The target is a DUF6841 domain-containing protein from Halobacteria: MDTERAVRKFVHDYGETFSDGDPEAVAANFHEPALLVAESVRTLETRDAVEDIFAAILDSLAERGYAYSEAEAVDVEVVADDRARGRVRWVRYTADDEVLERLVTTHVFRRTGDGWKMVVLLPHD

The starting binder is a nanobody, numbered sequentially along its chain: QLQLVESGGGLVQAGGSMRLSCAASRNIDPFSMGWHRQAPGKQRELVAKIDDDGTDYADSVKGRFTISRDNTKNTVYLQMNSLKVEDTAVYYCAARLELPPIDYWGQGTQVTVSS

Folding the sequences together gives this model.
């Protein structure tokens, strides 16, 4: 499987994992350490730190009727066999297939012995 | 889901000090925390915020106000010193969660600074 195809698969698999709503499973997709780059930069030293953030995010989404995500567009740039960056346009849906919200994220991906991981997560405003 | 309750407001003379508290209903570690205020007839403005990068303050309060957090008590504080009549406002605790940005607000607590 070429690197671009593998990263695209990883992004879609991550979206399915996120849709399942298990913060521990979501956190397993992250590198140790990882960075959340938003209005401020958060260094996420461990998967436990990632899990805590995504537990809060998933709780908030559940209150708003969230059911699942789809990656509407995935742009991948491979920079080495084991490193890529991507930009993903996500759509979040309710159980009735109504659009709840859209967001765009930029990522840095790294292949490790345990598979592909997100090293950087950068949500767009 | 996340509830924020402010306390500690009231009447204080100019030049005085006051400490506001914001109790959260759950763990605040995932959130960026802050204080905003709204004076009569004015728009709500950021006063102070605290996140993993540190603290940030509005120019009008720098050197006089200090934000802090105690994650073991799920509480955020605003220490207000050298208070001025211009500081009179309703003060709101706020929390921010990313992906996407979502803001949670408390009910507000009145601070009245008299001359």
């Amino acid at each position: 499987m070429d690197t671009e195809r593998a990263v695209r698969k990883f992004v879609h698999d991550y979206g399915e994992t996120f849709s399942d709503g298990d913060p521990e499973a979501v956190a397993a997709n992250f590198h140790e350490p990882a960075l959340l780059v938003a209005e401020s930069v958060r260094t996420l030293e461990t998967r436990d730190a990632v899990e805590d953030i995504f537990a809060a995010i998933l709780d908030s989404l559940a209150e708003r009727g969230y059911a699942y995500s789809e990656a509407e567009a995935v742009d991948v740039e491979v920079v080495a066999d084991d490193r890529a960056r991507g930009r993903v346009r996500w759509v979040r849906y309710t159980a009735d297939d109504e659009v709840l919200e859209r967001l765009v994220t930029t990522h840095v991906f790294r292949r490790t012995g345990d598979g592909w991981k997100m090293v950087v997560l950068l949500p767009h405003d | 889901q996340l509830q924020l309750v402010e306390s500690g407001g009231g009447l204080v003379q100019a030049g005085g000090s006051m400490r506001l508290s914001c109790a959260a209903s759950r763990n605040i570690d995932p959130f960026s925390m802050g204080w905003h205020r709204q004076a009569p007839g004015k728009q709500r403005e950021l006063v102070a915020k605290i996140d993993d990068d540190g603290t940030d303050y509005a120019d009008s309060v720098k050197g006089r106000f200090t934000i802090s957090r105690d994650n073991t008590k799920n509480t955020v504080y605003l220490q207000m010193n050298s208070l001025k009549v211009e500081d009179t406002a309703v003060y709101y605790c706020a929390a921010r969660l990313e992906l996407p940005p979502i803001d949670y607000w408390g009910q507000g607590t009145q601070v009245t600074v008299s001359s």

All structures and binding outcomes here are predictions, with no affinity measurements behind them.

What does Pro30Phe+Glu98Asp do to the starting design? In CDR1, Pro30 rests against target Asp52, Ile53 and Ala56, and its backbone hydrogen-bonds to target Arg42. In CDR3, Glu98 touches target Ala38, near the like-charged Glu39.

This candidate scores far below the start, which remains the incumbent. No reliable complex emerges, and the effects of the two replacements cannot be separated.

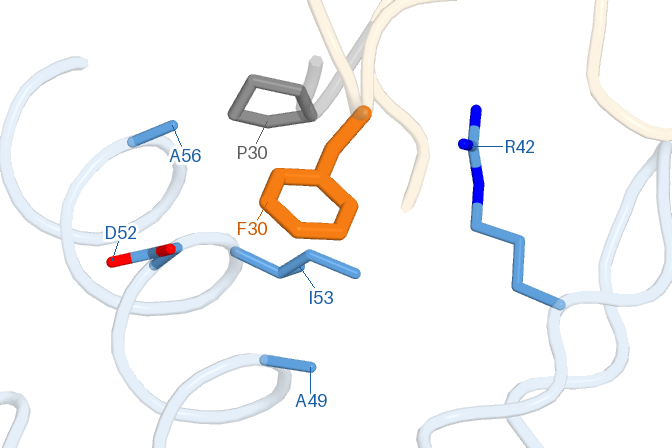
Pro30Phe, with the old side chain in gray, the new one in orange, and target residues including Arg42, Ile53 and Ala56 in blue. The close-ups each come from a single predicted structure, whose polar contacts are dashed; the discussion ignores those that don't recur across predictions.

How does Leu99Phe fare? This CDR3 leucine contacts target Phe54, Ile57, Leu121 and Pro123, and its backbone hydrogen-bonds to target Arg92.

Predicted affinity is about the same, so the incumbent stays. The ring meets target Ile57, Leu103 and Pro123, apparently trading one set of hydrophobic contacts for a comparable one.

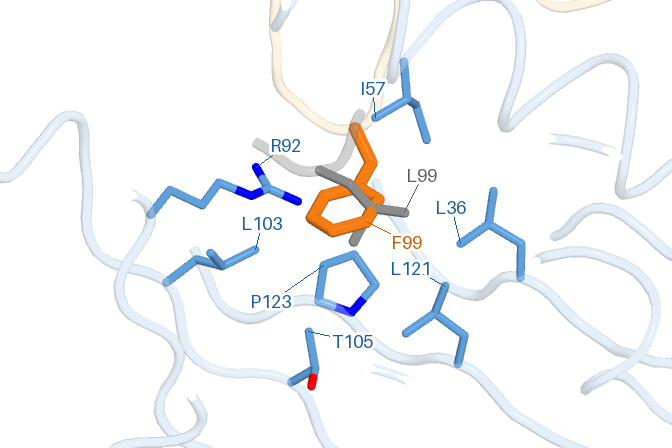
Leu99Phe among target Ile57, Leu103, Leu121 and Pro123.

What about Leu97Phe, where the CDR3 leucine lies against Ala56 and Ile57 of a target helix?

The modelled interaction gets much weaker, and the binder cannot be placed with confidence. There may be too little room against the helix for a rigid ring.

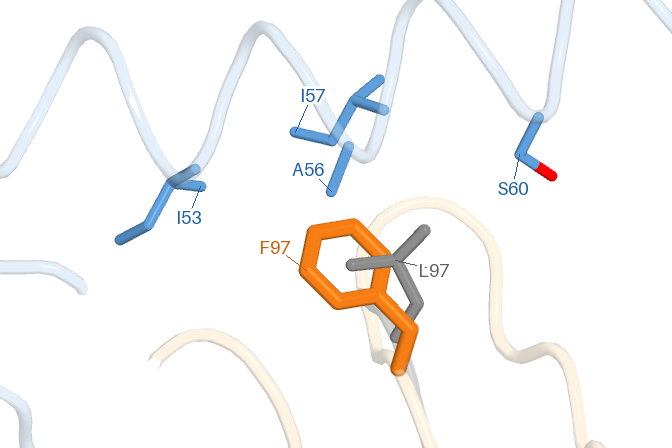
Leu97Phe beside target Ala56, Ile57 and Ser60.

What follows from Pro30Tyr, which replaces the proline sitting between that helix and target Arg42?

It is a far poorer predicted binder, with no dependable structure. Proline is compact and restricts its backbone, so tyrosine could both crowd the site and loosen the loop.

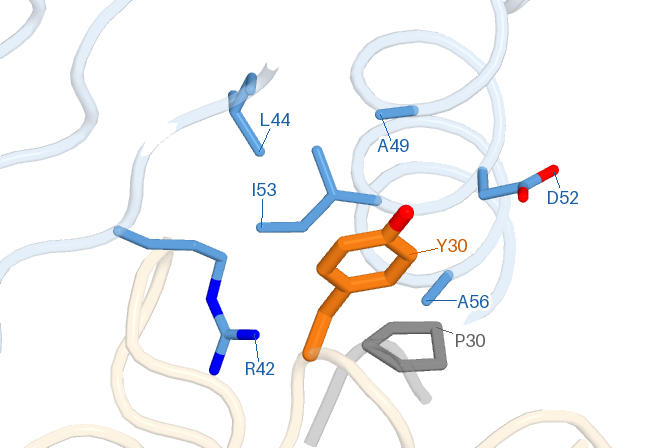
Pro30Tyr near target Arg42, Asp52, Ile53 and Ala56.

How does Leu99Tyr compare, given leucine's hydrophobic contacts around target Ile57 and Pro123?

It scores level with the incumbent and is not kept. Tyrosine touches target Ile57, Leu103, Leu121 and Pro123 and hydrogen-bonds to Arg92. Binder Pro30 and Asp53 lose hydrogen bonds, which may offset any gain.

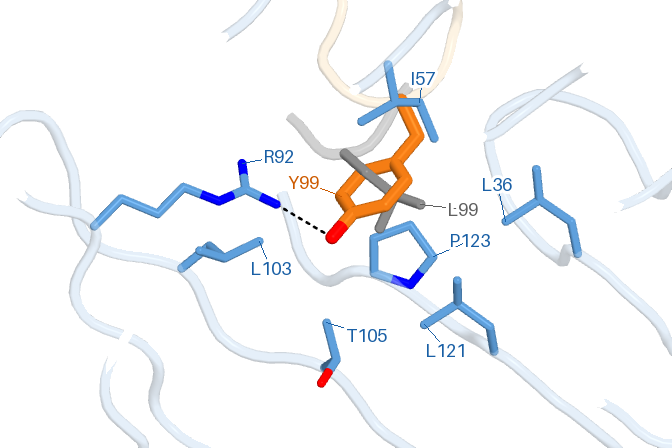
Leu99Tyr with target Ile57, Arg92, Leu103 and Pro123.

What happens with Pro30Trp+Leu97Asp, which replaces two residues that lean on the target helix around Ala56?

The pair is expected to reduce affinity greatly, and its contacts cannot be trusted. Excess bulk at position 30 or a charge against nonpolar surface at 97 could be responsible.

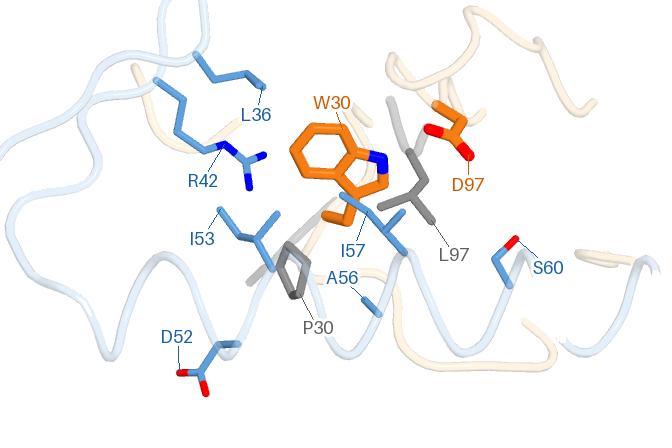
Pro30Trp+Leu97Asp facing target Arg42, Ile53, Ala56 and Ile57.

Where does Leu99Val rank, at the position that spans target Ile57, Leu121 and Pro123?

It scores below the incumbent and yields no convincing arrangement. Since leucine, phenylalanine and tyrosine perform alike here, valine is probably too short to reach across the patch.

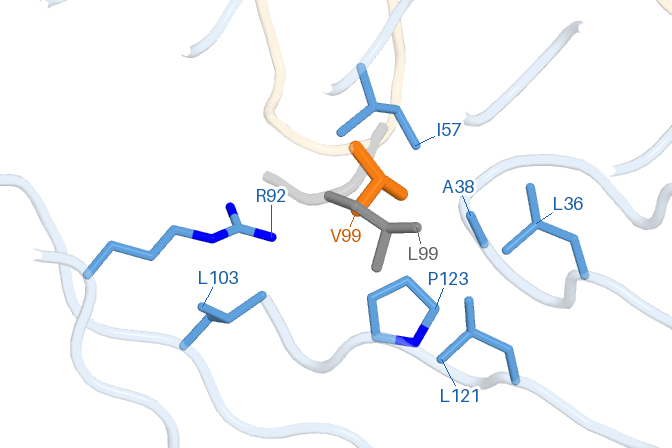
Leu99Val amid target Ile57, Leu121 and Pro123.

What is the effect of Arg96Lys, where the CDR3 arginine forms a salt bridge with Glu39 in a target loop?

The modelled interaction gets weaker, and the binder's placement becomes uncertain. Lysine keeps the charge, suggesting that arginine's reach or its broad hydrogen-bonding tip matters too.

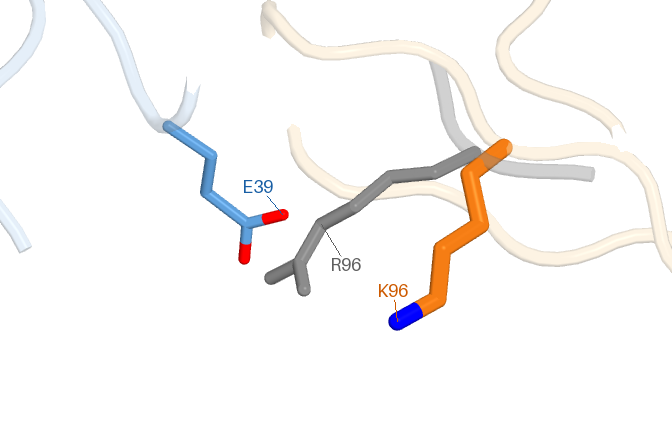
Arg96Lys opposite target Glu39.

How does Pro30Phe behave alone, replacing the proline that touches target Asp52, Ile53 and Ala56?

It scores far below the incumbent, again without a reliable complex. This replacement is therefore enough to cause a large loss without Glu98Asp, and the site seems ill suited to aromatic rings.

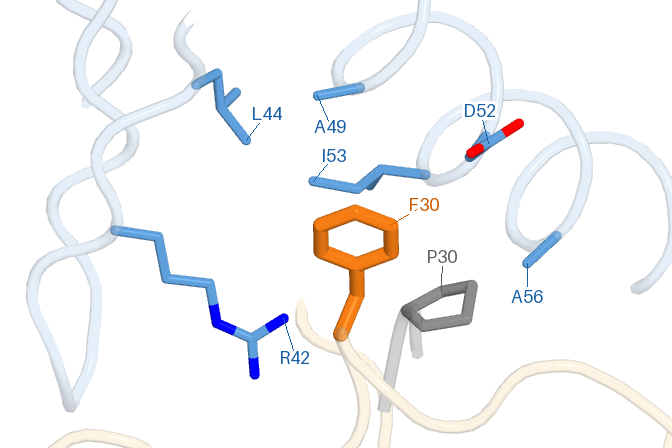
Pro30Phe near target Arg42, Leu44, Ile53 and Ala56.

What does Arg26Pro do, given this CDR1 arginine's salt bridge to target Asp59?

The candidate is a poorer predicted binder whose contacts remain unresolved. Proline cannot make the bridge and may also distort the loop.

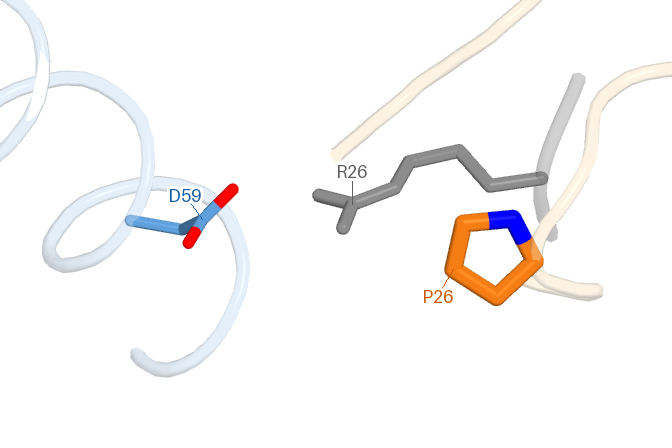
Arg26Pro beside target Asp59.

What comes of Phe31Tyr+Leu99Phe? Phe31 in CDR1 only grazes target Arg42 and Ala56, while Leu99 occupies the hydrophobic patch around target Pro123.

The pair is expected to enhance affinity and becomes the incumbent. Tyr31 settles against target Ala56, Phe99 meets target Leu103 and Pro123, and binder Asn27 gains a hydrogen bond to target Asp52. Because Leu99Phe alone was neutral, Tyr31 probably supplies the gain, by itself or together with Phe99, perhaps by seating CDR1 more snugly.

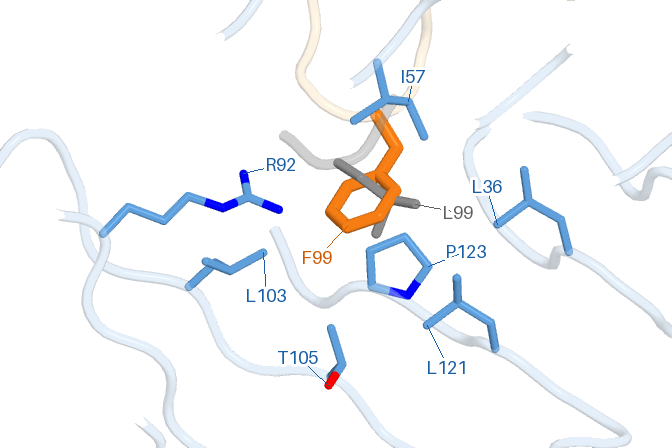
Leu99Phe, one replacement of the pair, with target Ile57, Leu103 and Pro123.

How does this incumbent respond to Asp53Trp? The CDR2 aspartate touches target Ser40 and hydrogen-bonds to the backbone of target Val41.

The modelled interaction gets weaker. Tryptophan merely brushes those residues, so its bulk apparently offers little in return for the lost hydrogen bond.

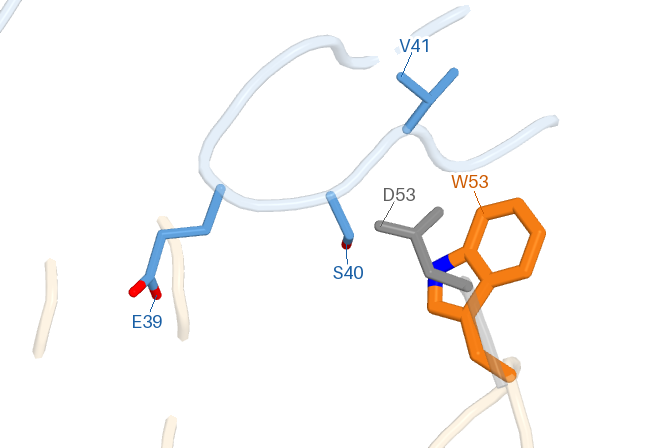
Asp53Trp next to target Glu39, Ser40 and Val41.

With Tyr31 and Phe99 in place, what does Arg96Lys do? The arginine now lies against target Glu39 as well as forming the salt bridge.

Lysine again scores below the incumbent, with no trustworthy geometry. The same result in two backgrounds supports the inference that positive charge alone is insufficient.

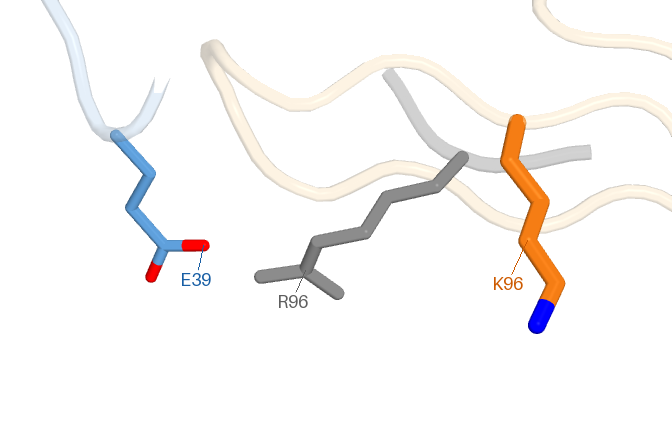
Arg96Lys and target Glu39.

What about Asp29Thr in CDR1? The aspartate hydrogen-bonds through its backbone to target Arg42, and its side chain lies near target Asp52.

This is a better predicted binder and is carried forward. Threonine keeps the backbone bond while removing a negative charge, which likely relieves repulsion from target Asp52.

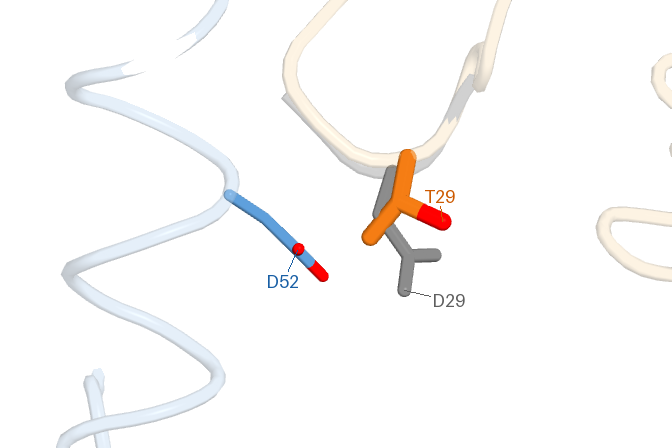
Asp29Thr near target Asp52.

How does Ile102Thr fare, at a CDR3 position that scarcely reaches target Ser60?

It scores above the incumbent and takes its place. Thr102 contacts Ser60 and hydrogen-bonds to it, binder Pro100 gains contact with target Leu61, and binder Tyr104 hydrogen-bonds to target Glu63. A small hydroxyl-bearing side chain seems to suit the serine and may let CDR3 settle along the helix.

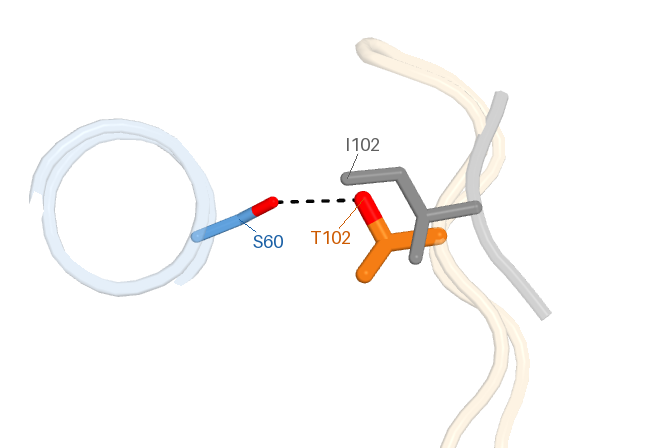
Ile102Thr beside target Ser60.

What results from Glu98Tyr? The glutamate sits near the like charge of target Glu39, and now hydrogen-bonds to the backbones of target Glu39 and Ser40 and to the serine's side chain.

The replacement is expected to reduce affinity. Tyrosine rests against Glu39 but makes none of those bonds, which were presumably worth more than relief from the repulsion.

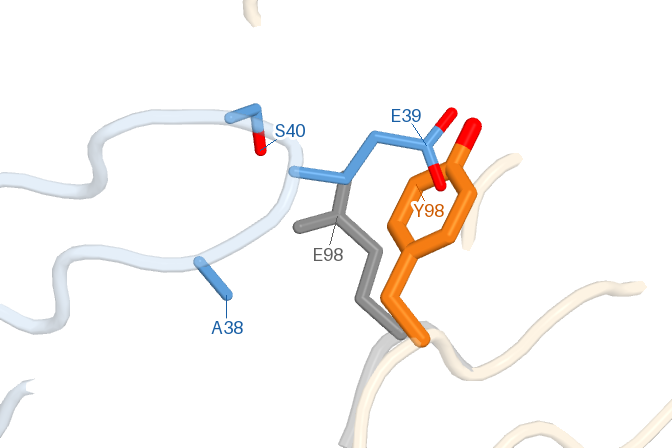
Glu98Tyr alongside target Ala38, Glu39 and Ser40.

Where does Asn27Ser+Leu97Pro stand? Asn27 hydrogen-bonds to target Asp52, and Leu97 covers target Ala56 and Ile57.

It is a much poorer predicted binder, with no credible bound structure. Serine may fall short of its partner, and proline may remove hydrophobic contact or bend CDR3, but neither replacement is tested alone.

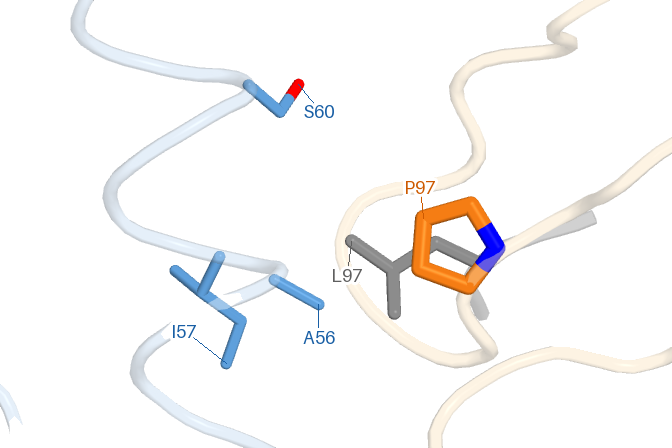
Leu97Pro facing target Ala56, Ile57 and Ser60.

What does Asp52Glu do in the binder's CDR2, where the aspartate forms a salt bridge with target Arg42?

Predicted affinity is essentially unchanged, and the incumbent stays. Glutamate preserves the bridge and lies against the arginine, suggesting that either acid can serve.

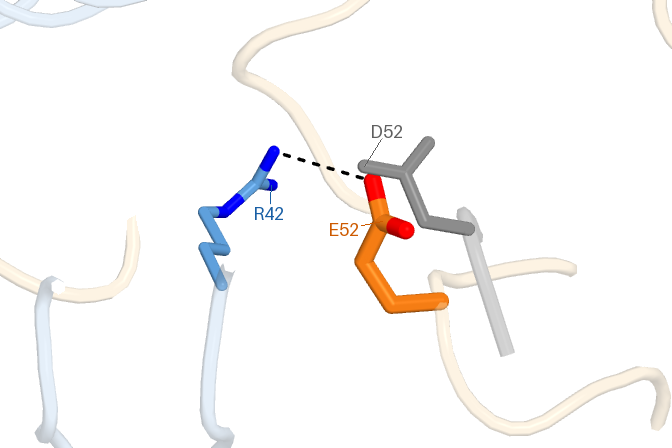
Binder Asp52Glu opposite target Arg42.

The best design carries Asp29Thr+Phe31Tyr+Leu99Phe+Ile102Thr and scores far above the start, although its modelled interface is only moderately confident. Its sequence is: QLQLVESGGGLVQAGGSMRLSCAASRNITPYSMGWHRQAPGKQRELVAKIDDDGTDYADSVKGRFTISRDNTKNTVYLQMNSLKVEDTAVYYCAARLEFPPTDYWGQGTQVTVSS

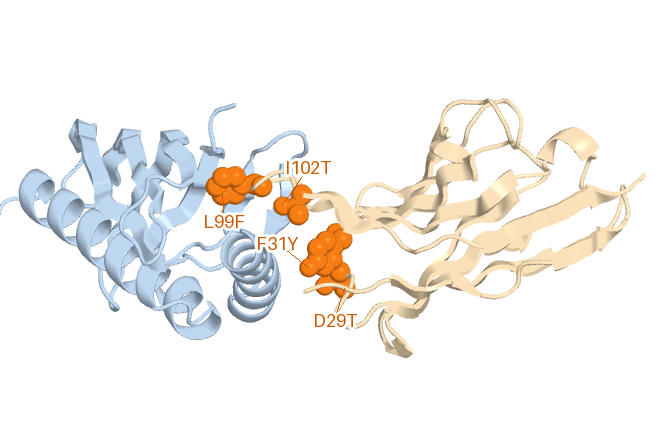
The final complex, with the target in pale blue, the binder in pale orange and the side chains that differ from the start as orange spheres.

Against this target, the predictions favor a close fit to the helix around Ala56 and Ile57, supplied by a compact proline at binder position 30, leucine at 97 and probably tyrosine at 31. Binder position 99 needs enough hydrophobic reach for the patch around target Pro123, which leucine, phenylalanine and tyrosine all provide. Threonine is favored at 29, where it is uncharged beside target Asp52, and at 102, where it hydrogen-bonds to target Ser60.

Around this core, the models favor arginines at binder positions 26 and 96 for target Asp59 and Glu39, either acid at 52 for target Arg42, and retention of binder Asp53 and Glu98 near target Ser40. They disfavor aromatic rings at binder positions 30, 53, 97 and 98, proline at 26, lysine at 96 and a side chain as short as valine at 99.